Client: The target is L-dopachrome isomerase from Leptotrombidium deliense: MPALEVITNVPKDKIPADLARNLADTVSKLFGRPAAYVCVTIRPDTIISWGGKDAPAALVHISSIGLIDRERNKKASTTLFPLFHKNLGVTADRLFILFHEFTADNWGFKDSDKVNFG

The starting binder is: PSEEDRSLKRFYLRLLELYREAYKDNPEFRRELEEQIDGVRASEPGDYEALYRAYQVIAKRNAEGDSELASRLIDRAREEVERS

Modelled complex:
Amino acid sequence: MPALEVITNVPKDKIPADLARNLADTVSKLFGRPAAYVCVTIRPDTIISWGGKDAPAALVHISSIGLIDRERNKKASTTLFPLFHKNLGVTADRLFILFHEFTADNWGFKDSDKVNFG
Amino acid sequence: PSEEDRSLKRFYLRLLELYREAYKDNPEFRRELEEQIDGVRASEPGDYEALYRAYQVIAKRNAEGDSELASRLIDRAREEVERS
């Protein structure tokens, strides 16, 4: 049950219309979960201070019930950094991906008591 | 491979070519770029390891160089891929 939040100063009209869908598919493959269980939000036009420059920048949060560890995070970064570089125009020094691990007890969903969050 | 996978490969090939031209007077960086061009060209769409290596080569230069040029080259590569 992953969630991806993309916070960026990139204007909405410069964000590819299919980016959220493509991210959901990418995260689905990375976490081995159906795309229907992946929630992606993109917050454009956000004020970001990073090194005093106005260049494109992004702060990305990935939250998951389990499946967060050093090796998995490296694989996710290897996949996502090039994707954001192309789709948002962010360079390496202006993108953070933050990984947040939850237990099922800390993730509210309508059927969470019936779902195996392996 | 998805259309995004194919588009991403085309983007990196074009971006690397633009960097090679922009830094043609830097023989060491040009050799690094040519190595990555060969690697990305030989890779299958969806081979994120090849793309990540190219990304890291470019990222090293961006930390040392002209960030406005980097932004212009990214924009050019993206526009060209979107038209093709």

Consultant: Every outcome here is a prediction, drawn from structures of the complex that are themselves computed rather than measured.

Client: What does Arg78→Trp do in the binder's fourth helix?

Consultant: Predicted affinity is lower. Arginine hydrogen-bonds to the backbone of target Lys86, whereas tryptophan lies against target Pro82 and Lys86. The binder shifts, and its Glu4 trades a salt bridge with target Lys86 for one with Lys29. The bulky ring may be hard to accommodate.

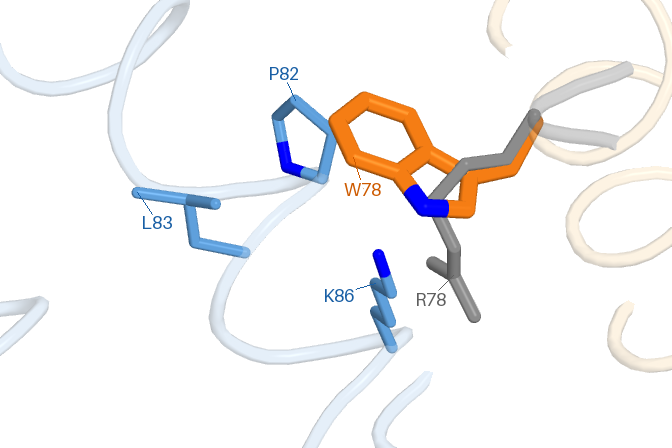
Arg78→Trp by target Pro82, Leu83 and Lys86, with the old binder overlaid on the new pose, the old side chain gray, the new orange and target residues blue. Only one of the repeated predictions is pictured each time, with dashes for its possible hydrogen bonds; the discussion ignores those that don't recur across predictions.

Client: What about Glu4→Tyr, in the first helix?

Consultant: Predicted affinity is far lower. Glutamate touches target Asn22, forms a salt bridge with Lys86 and hydrogen-bonds to Asn87. The variant cannot be placed reliably, so its contacts are unknown, but an uncharged ring plausibly disrupts this polar network.

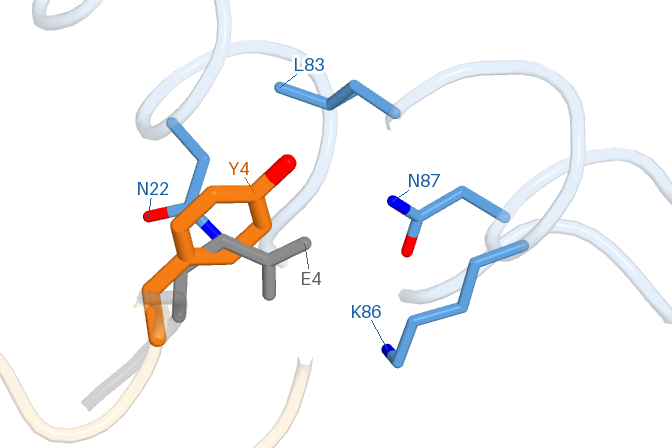
Glu4→Tyr overlaid on the earlier pose, by target Asn22, Leu83, Lys86 and Asn87.

Client: And Ser7→Glu, a turn along that helix?

Consultant: This variant has higher predicted affinity and becomes the template. Serine's hydrogen bond to target Lys86 gives way to packing and a salt bridge, which probably suit the long, positive lysine better. Binder Glu4 loses its own bridge to that lysine and nears the like-charged target Asp18, while binder Ala59 and Asn62 gain contact with target Ala92 and Asp93, respectively.

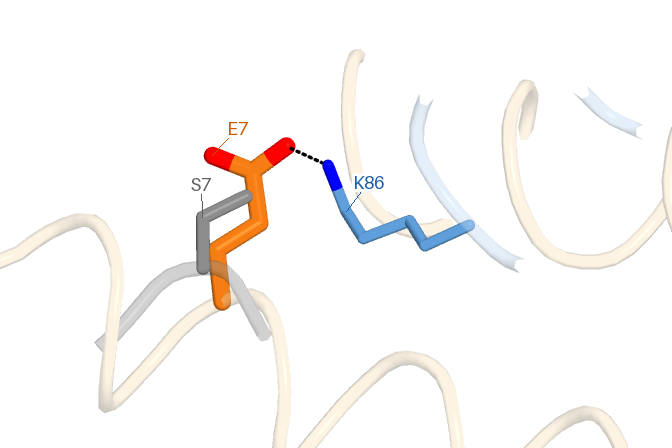
Ser7→Glu beside target Lys86.

Client: How does Asn62→Phe fare in the third helix?

Consultant: It lowers predicted affinity. Asparagine rests against target Asp93. Phenylalanine keeps that contact and adds Thr91, but binder Ala59 parts from target Ala92. A large nonpolar ring may be a poor neighbor for this polar patch.

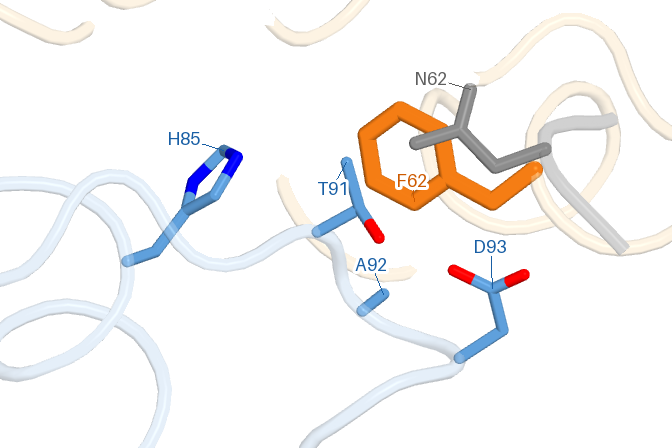
Asn62→Phe with target His85, Thr91, Ala92 and Asp93.

Client: What happens with Tyr48→Asp, earlier in that helix?

Consultant: Predicted affinity is about the same, and the template keeps tyrosine. Both side chains meet target Thr78 and Thr79, and aspartate adds a hydrogen bond to Thr79. That bond may offset binder Leu8 losing touch with target Pro82 and Leu83.

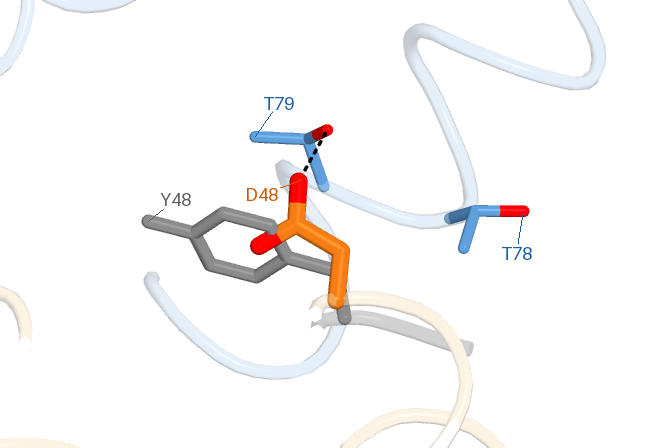
Tyr48→Asp beside target Thr78 and Thr79.

Client: And the loop mutation Gly65→Lys?

Consultant: Affinity is predicted to be lower. Glycine only grazes target Lys53, and the new lysine finds no lasting partner. Binder Asn62, Ala70 and Arg78 lose their respective contacts with target Asp93, Thr91 and Lys14. Perhaps the loop needs glycine's flexibility to seat its neighbors.

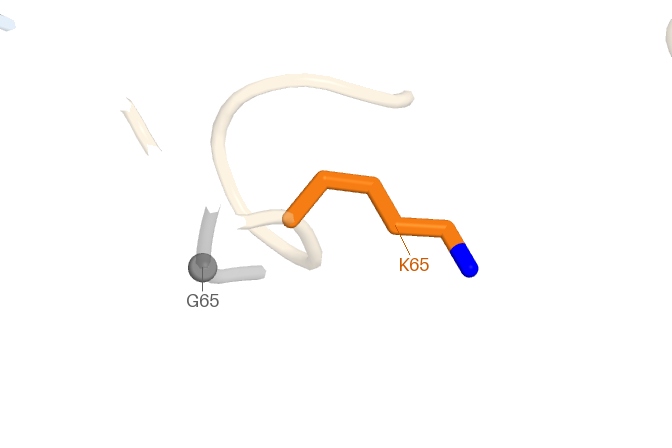
Gly65→Lys, with no target residue near enough to draw.

Client: What comes of Arg78→Tyr, in the fourth helix?

Consultant: Predicted affinity falls steeply. In this template, arginine hydrogen-bonds to the target backbone at Lys14, Lys86 and Asn87 and touches Gly89. Tyrosine only leans on Lys86. The binder moves, and its Glu7 loses the salt bridge to target Lys86. As with tryptophan, an aromatic ring here seems to displace the binder.

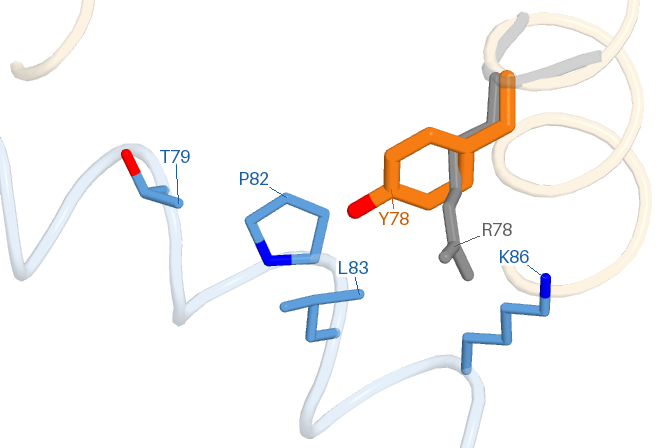
Arg78→Tyr by target Thr79, Pro82, Leu83 and Lys86, with the old binder overlaid on the new pose.

Client: How about Tyr55→Arg, in the third helix?

Consultant: Much lower affinity is predicted. Tyrosine sits against target Phe81, His85 and Ala92 and hydrogen-bonds to the Ala92 backbone. Arginine meets only Pro82 and His85, and binder Tyr52, Ala59 and Asn62 also lose contacts. The nonpolar surface of target Phe81 and Ala92 probably suits a charged group poorly.

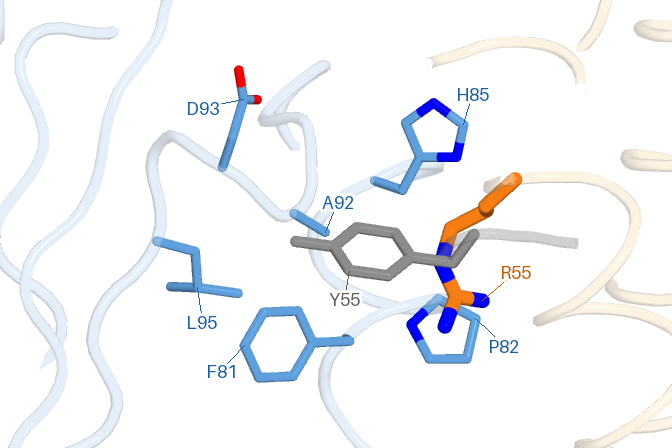
Tyr55→Arg with target Phe81, Pro82, His85 and Ala92.

Client: What does Leu15→Glu do in the first helix?

Consultant: It sharply lowers predicted affinity. Leucine merely brushes target His85, and the variant has no dependable placement, so contacts do not explain the result. Leucine might support the binder's own fold in a way a charged residue cannot.

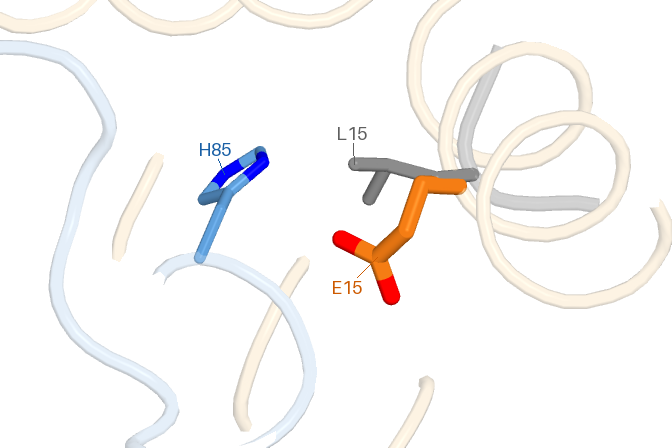
Leu15→Glu overlaid on the earlier pose, near target His85.

Client: And Phe11→Thr, a turn earlier?

Consultant: Predicted affinity is far lower. Both residues touch target Lys86. Binder Tyr55 gains target Pro82, but binder Leu8 leaves target Pro82 and Leu83, and binder Asn62 leaves target Asp93. The ring may brace the surrounding interface better than a small polar side chain.

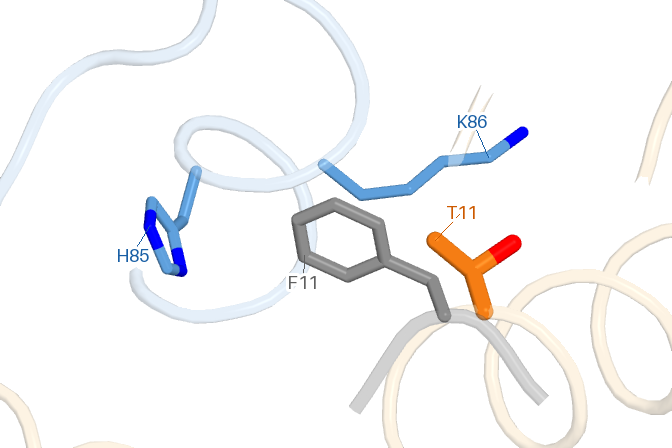
Phe11→Thr beside target His85 and Lys86.

Client: What about Phe11→Leu?

Consultant: This too gives much lower predicted affinity. Phenylalanine lies against target Lys86, while the leucine variant's position is too uncertain to assign contacts. Since leucine is nonpolar and favors helices, the ring's size or flat shape is probably what matters.

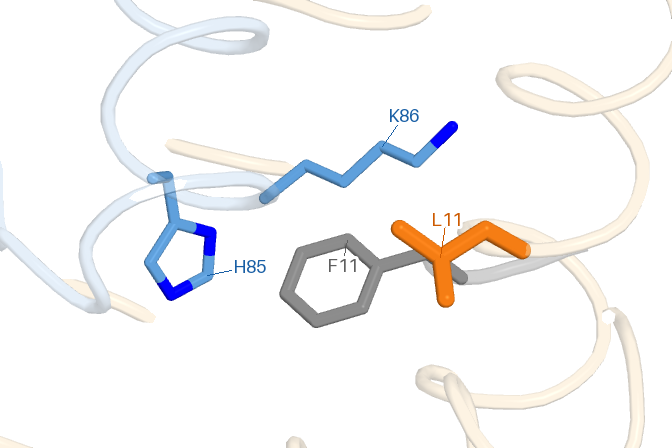
Phe11→Leu overlaid on the earlier pose, by target His85 and Lys86.

Client: How does Tyr48→Gln fare in the third helix?

Consultant: Its predicted affinity is lower. Glutamine keeps tyrosine's contact with target Thr79 but loses Thr78. Binder Leu8 again loses packing, and binder Tyr52 leaves target Phe81. Aspartate holds both threonines and adds a hydrogen bond, which may be why it is tolerated better.

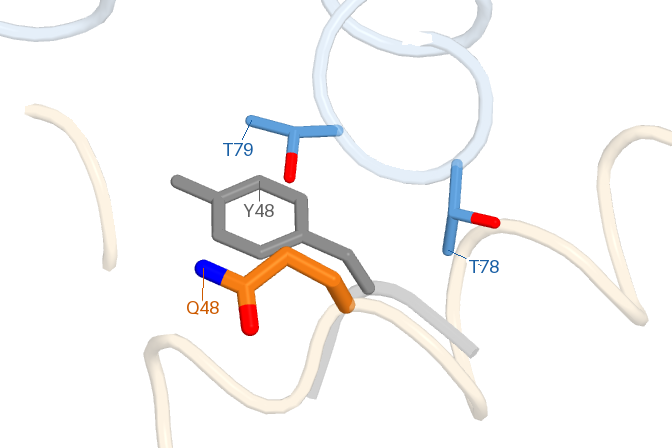
Tyr48→Gln beside target Thr78 and Thr79.

Client: And Arg78→Thr, in the fourth helix?

Consultant: Predicted affinity is essentially unchanged, so arginine stays. Threonine gives up arginine's hydrogen bonds to the target backbone and scarcely reaches target Lys86. Those bonds therefore look dispensable, suggesting that tryptophan and tyrosine suffer mainly from their rigid bulk.

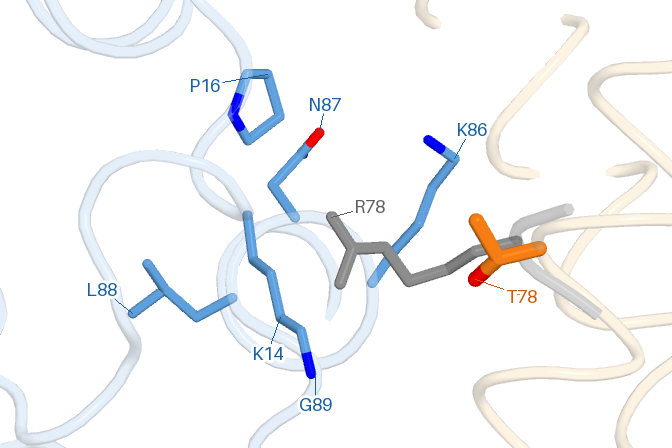
Arg78→Thr with target Lys14, Lys86, Asn87 and Gly89.

Client: What does Ser71→Met do in the same helix?

Consultant: It leaves predicted affinity about level, and the template keeps serine. Methionine settles against target Pro56 and Thr91, which serine only skims, but binder Ile74 loses target His85. The gain and loss may cancel.

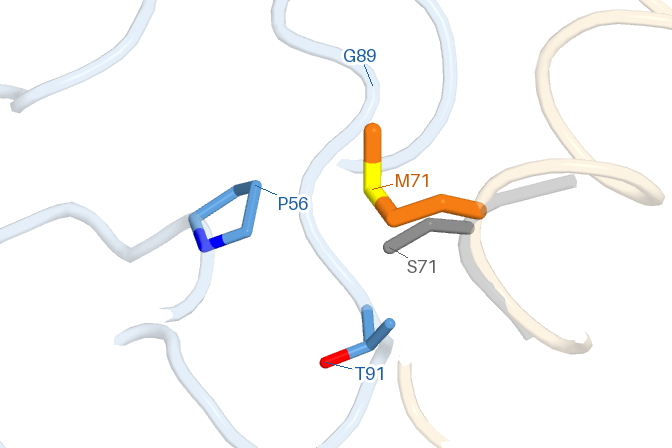
Ser71→Met with target Pro56, Gly89 and Thr91.

Client: What about Asn62→Arg, in the third helix?

Consultant: Predicted affinity is lower. Where asparagine simply touches target Asp93, arginine forms a salt bridge with it and reaches Thr91. However, binder Ala70 and Ile74 lose target Thr91, and binder Tyr55 loses its hydrogen bond to target Ala92. The longer side chain seems to crowd out its neighbors.

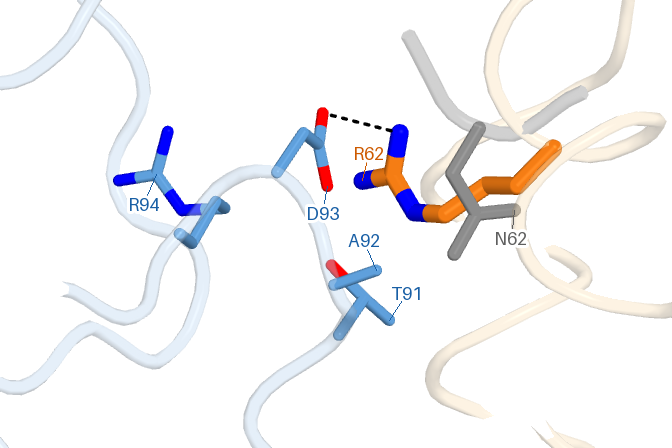
Asn62→Arg with target Thr91, Ala92, Asp93 and Arg94.

Client: And Ile58→Thr, a turn before it?

Consultant: The mutation lowers predicted affinity. Isoleucine covers target Ala92, whereas threonine makes only a glancing contact with His85. Binder Ala70 and Arg78 also lose target Thr91 and Lys14, respectively. A smaller, more polar residue probably leaves this spot underfilled.

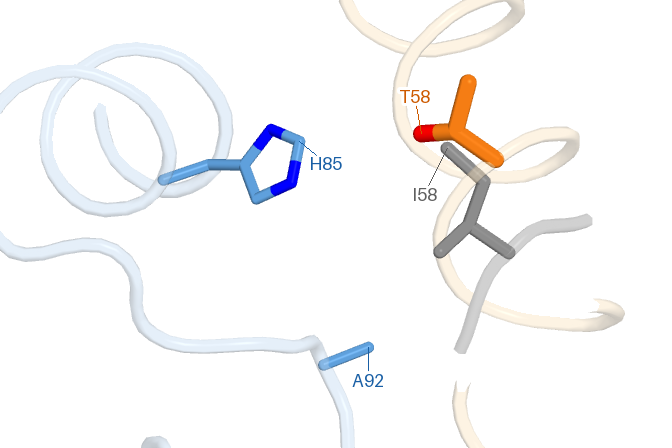
Ile58→Thr beside target His85 and Ala92.

Client: How does Asn62→Lys fare in that helix?

Consultant: Predicted affinity is far lower. Like arginine, lysine turns the contact with target Asp93 into a salt bridge and meets target Thr91, which binder Ala70 and Ile74 lose. Every larger residue tried here reaches that threonine and costs contacts elsewhere, so size may outweigh charge pairing. The contacts do not show why lysine fares worst.

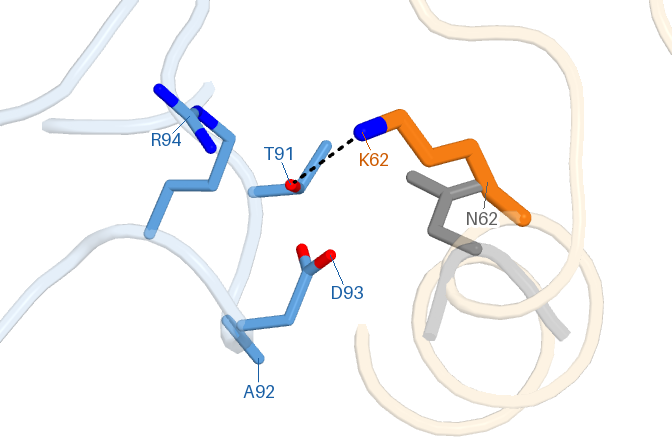
Asn62→Lys with target Thr91, Ala92, Asp93 and Arg94.

Client: What happens with Tyr55→Ile, also in the third helix?

Consultant: Predicted affinity is higher, making this the template. Isoleucine keeps target Phe81 and Ala92 but gives up His85 and the hydrogen bond to the Ala92 backbone. The binder shifts, bringing its Leu8 onto target Thr78 and Thr79 and its Phe11 onto target Phe81, while its Glu7 loses the salt bridge to target Lys86. A compact nonpolar side chain may allow packing that outweighs the lost polar bonds.

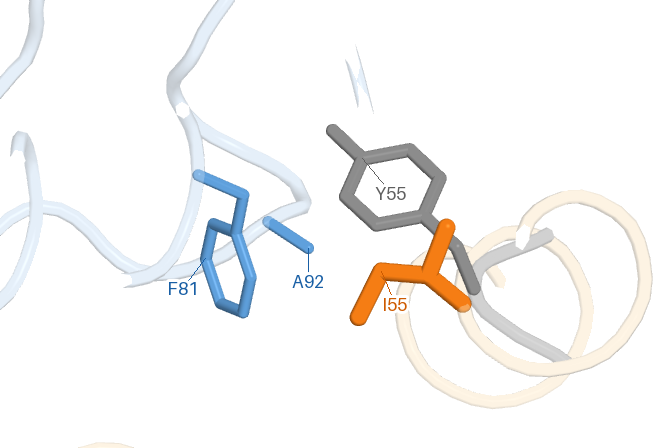
Tyr55→Ile by target Phe81 and Ala92, with the old binder overlaid on the new pose.

Client: Which design is best overall?

Consultant: The one carrying Ser7→Glu and Tyr55→Ile, with far higher predicted affinity than the start and a confidently modeled interface: PSEEDRELKRFYLRLLELYREAYKDNPEFRRELEEQIDGVRASEPGDYEALYRAIQVIAKRNAEGDSELASRLIDRAREEVERS

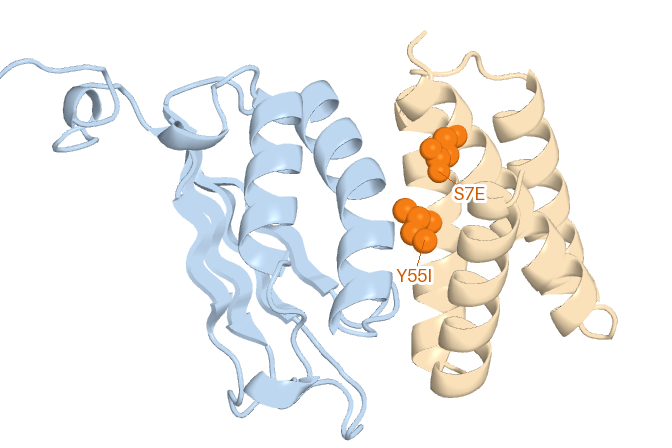
The whole final complex, with the target pale blue, the binder pale orange and side chains that differ from the start as orange spheres.

Client: What does this target want from a binder?

Consultant: The predictions favor nonpolar packing along the target helix bearing Thr78, Phe81 and Pro82 and on the loop at Ala92. In the final design, binder Leu8, Phe11, Tyr12, Leu51, Tyr52, Ile55, Ala59 and Ile74 cover that surface. Around it, binder Glu49 forms salt bridges with target Arg70 and Lys74, binder Tyr12 hydrogen-bonds to the backbone of target Thr78, and binder Ser71 hydrogen-bonds to target His85. Most of these positions are never mutated, so their individual worth is uncertain.

Among binder positions that are varied, the predictions favor a compact hydrophobic residue at 55, phenylalanine at 11, nonpolar residues at 15 and 58, the modestly sized asparagine at 62 and glycine at 65. Glutamate is favored at 4 and 7, although neither keeps its target contacts in the final pose, so preferences seen before that shift may not all persist. Position 48 accepts tyrosine or aspartate better than glutamine.

They disfavor aromatic rings at binder positions 4 and 78, arginine at 55, glutamate at 15 and larger side chains at 62, even those that add a salt bridge.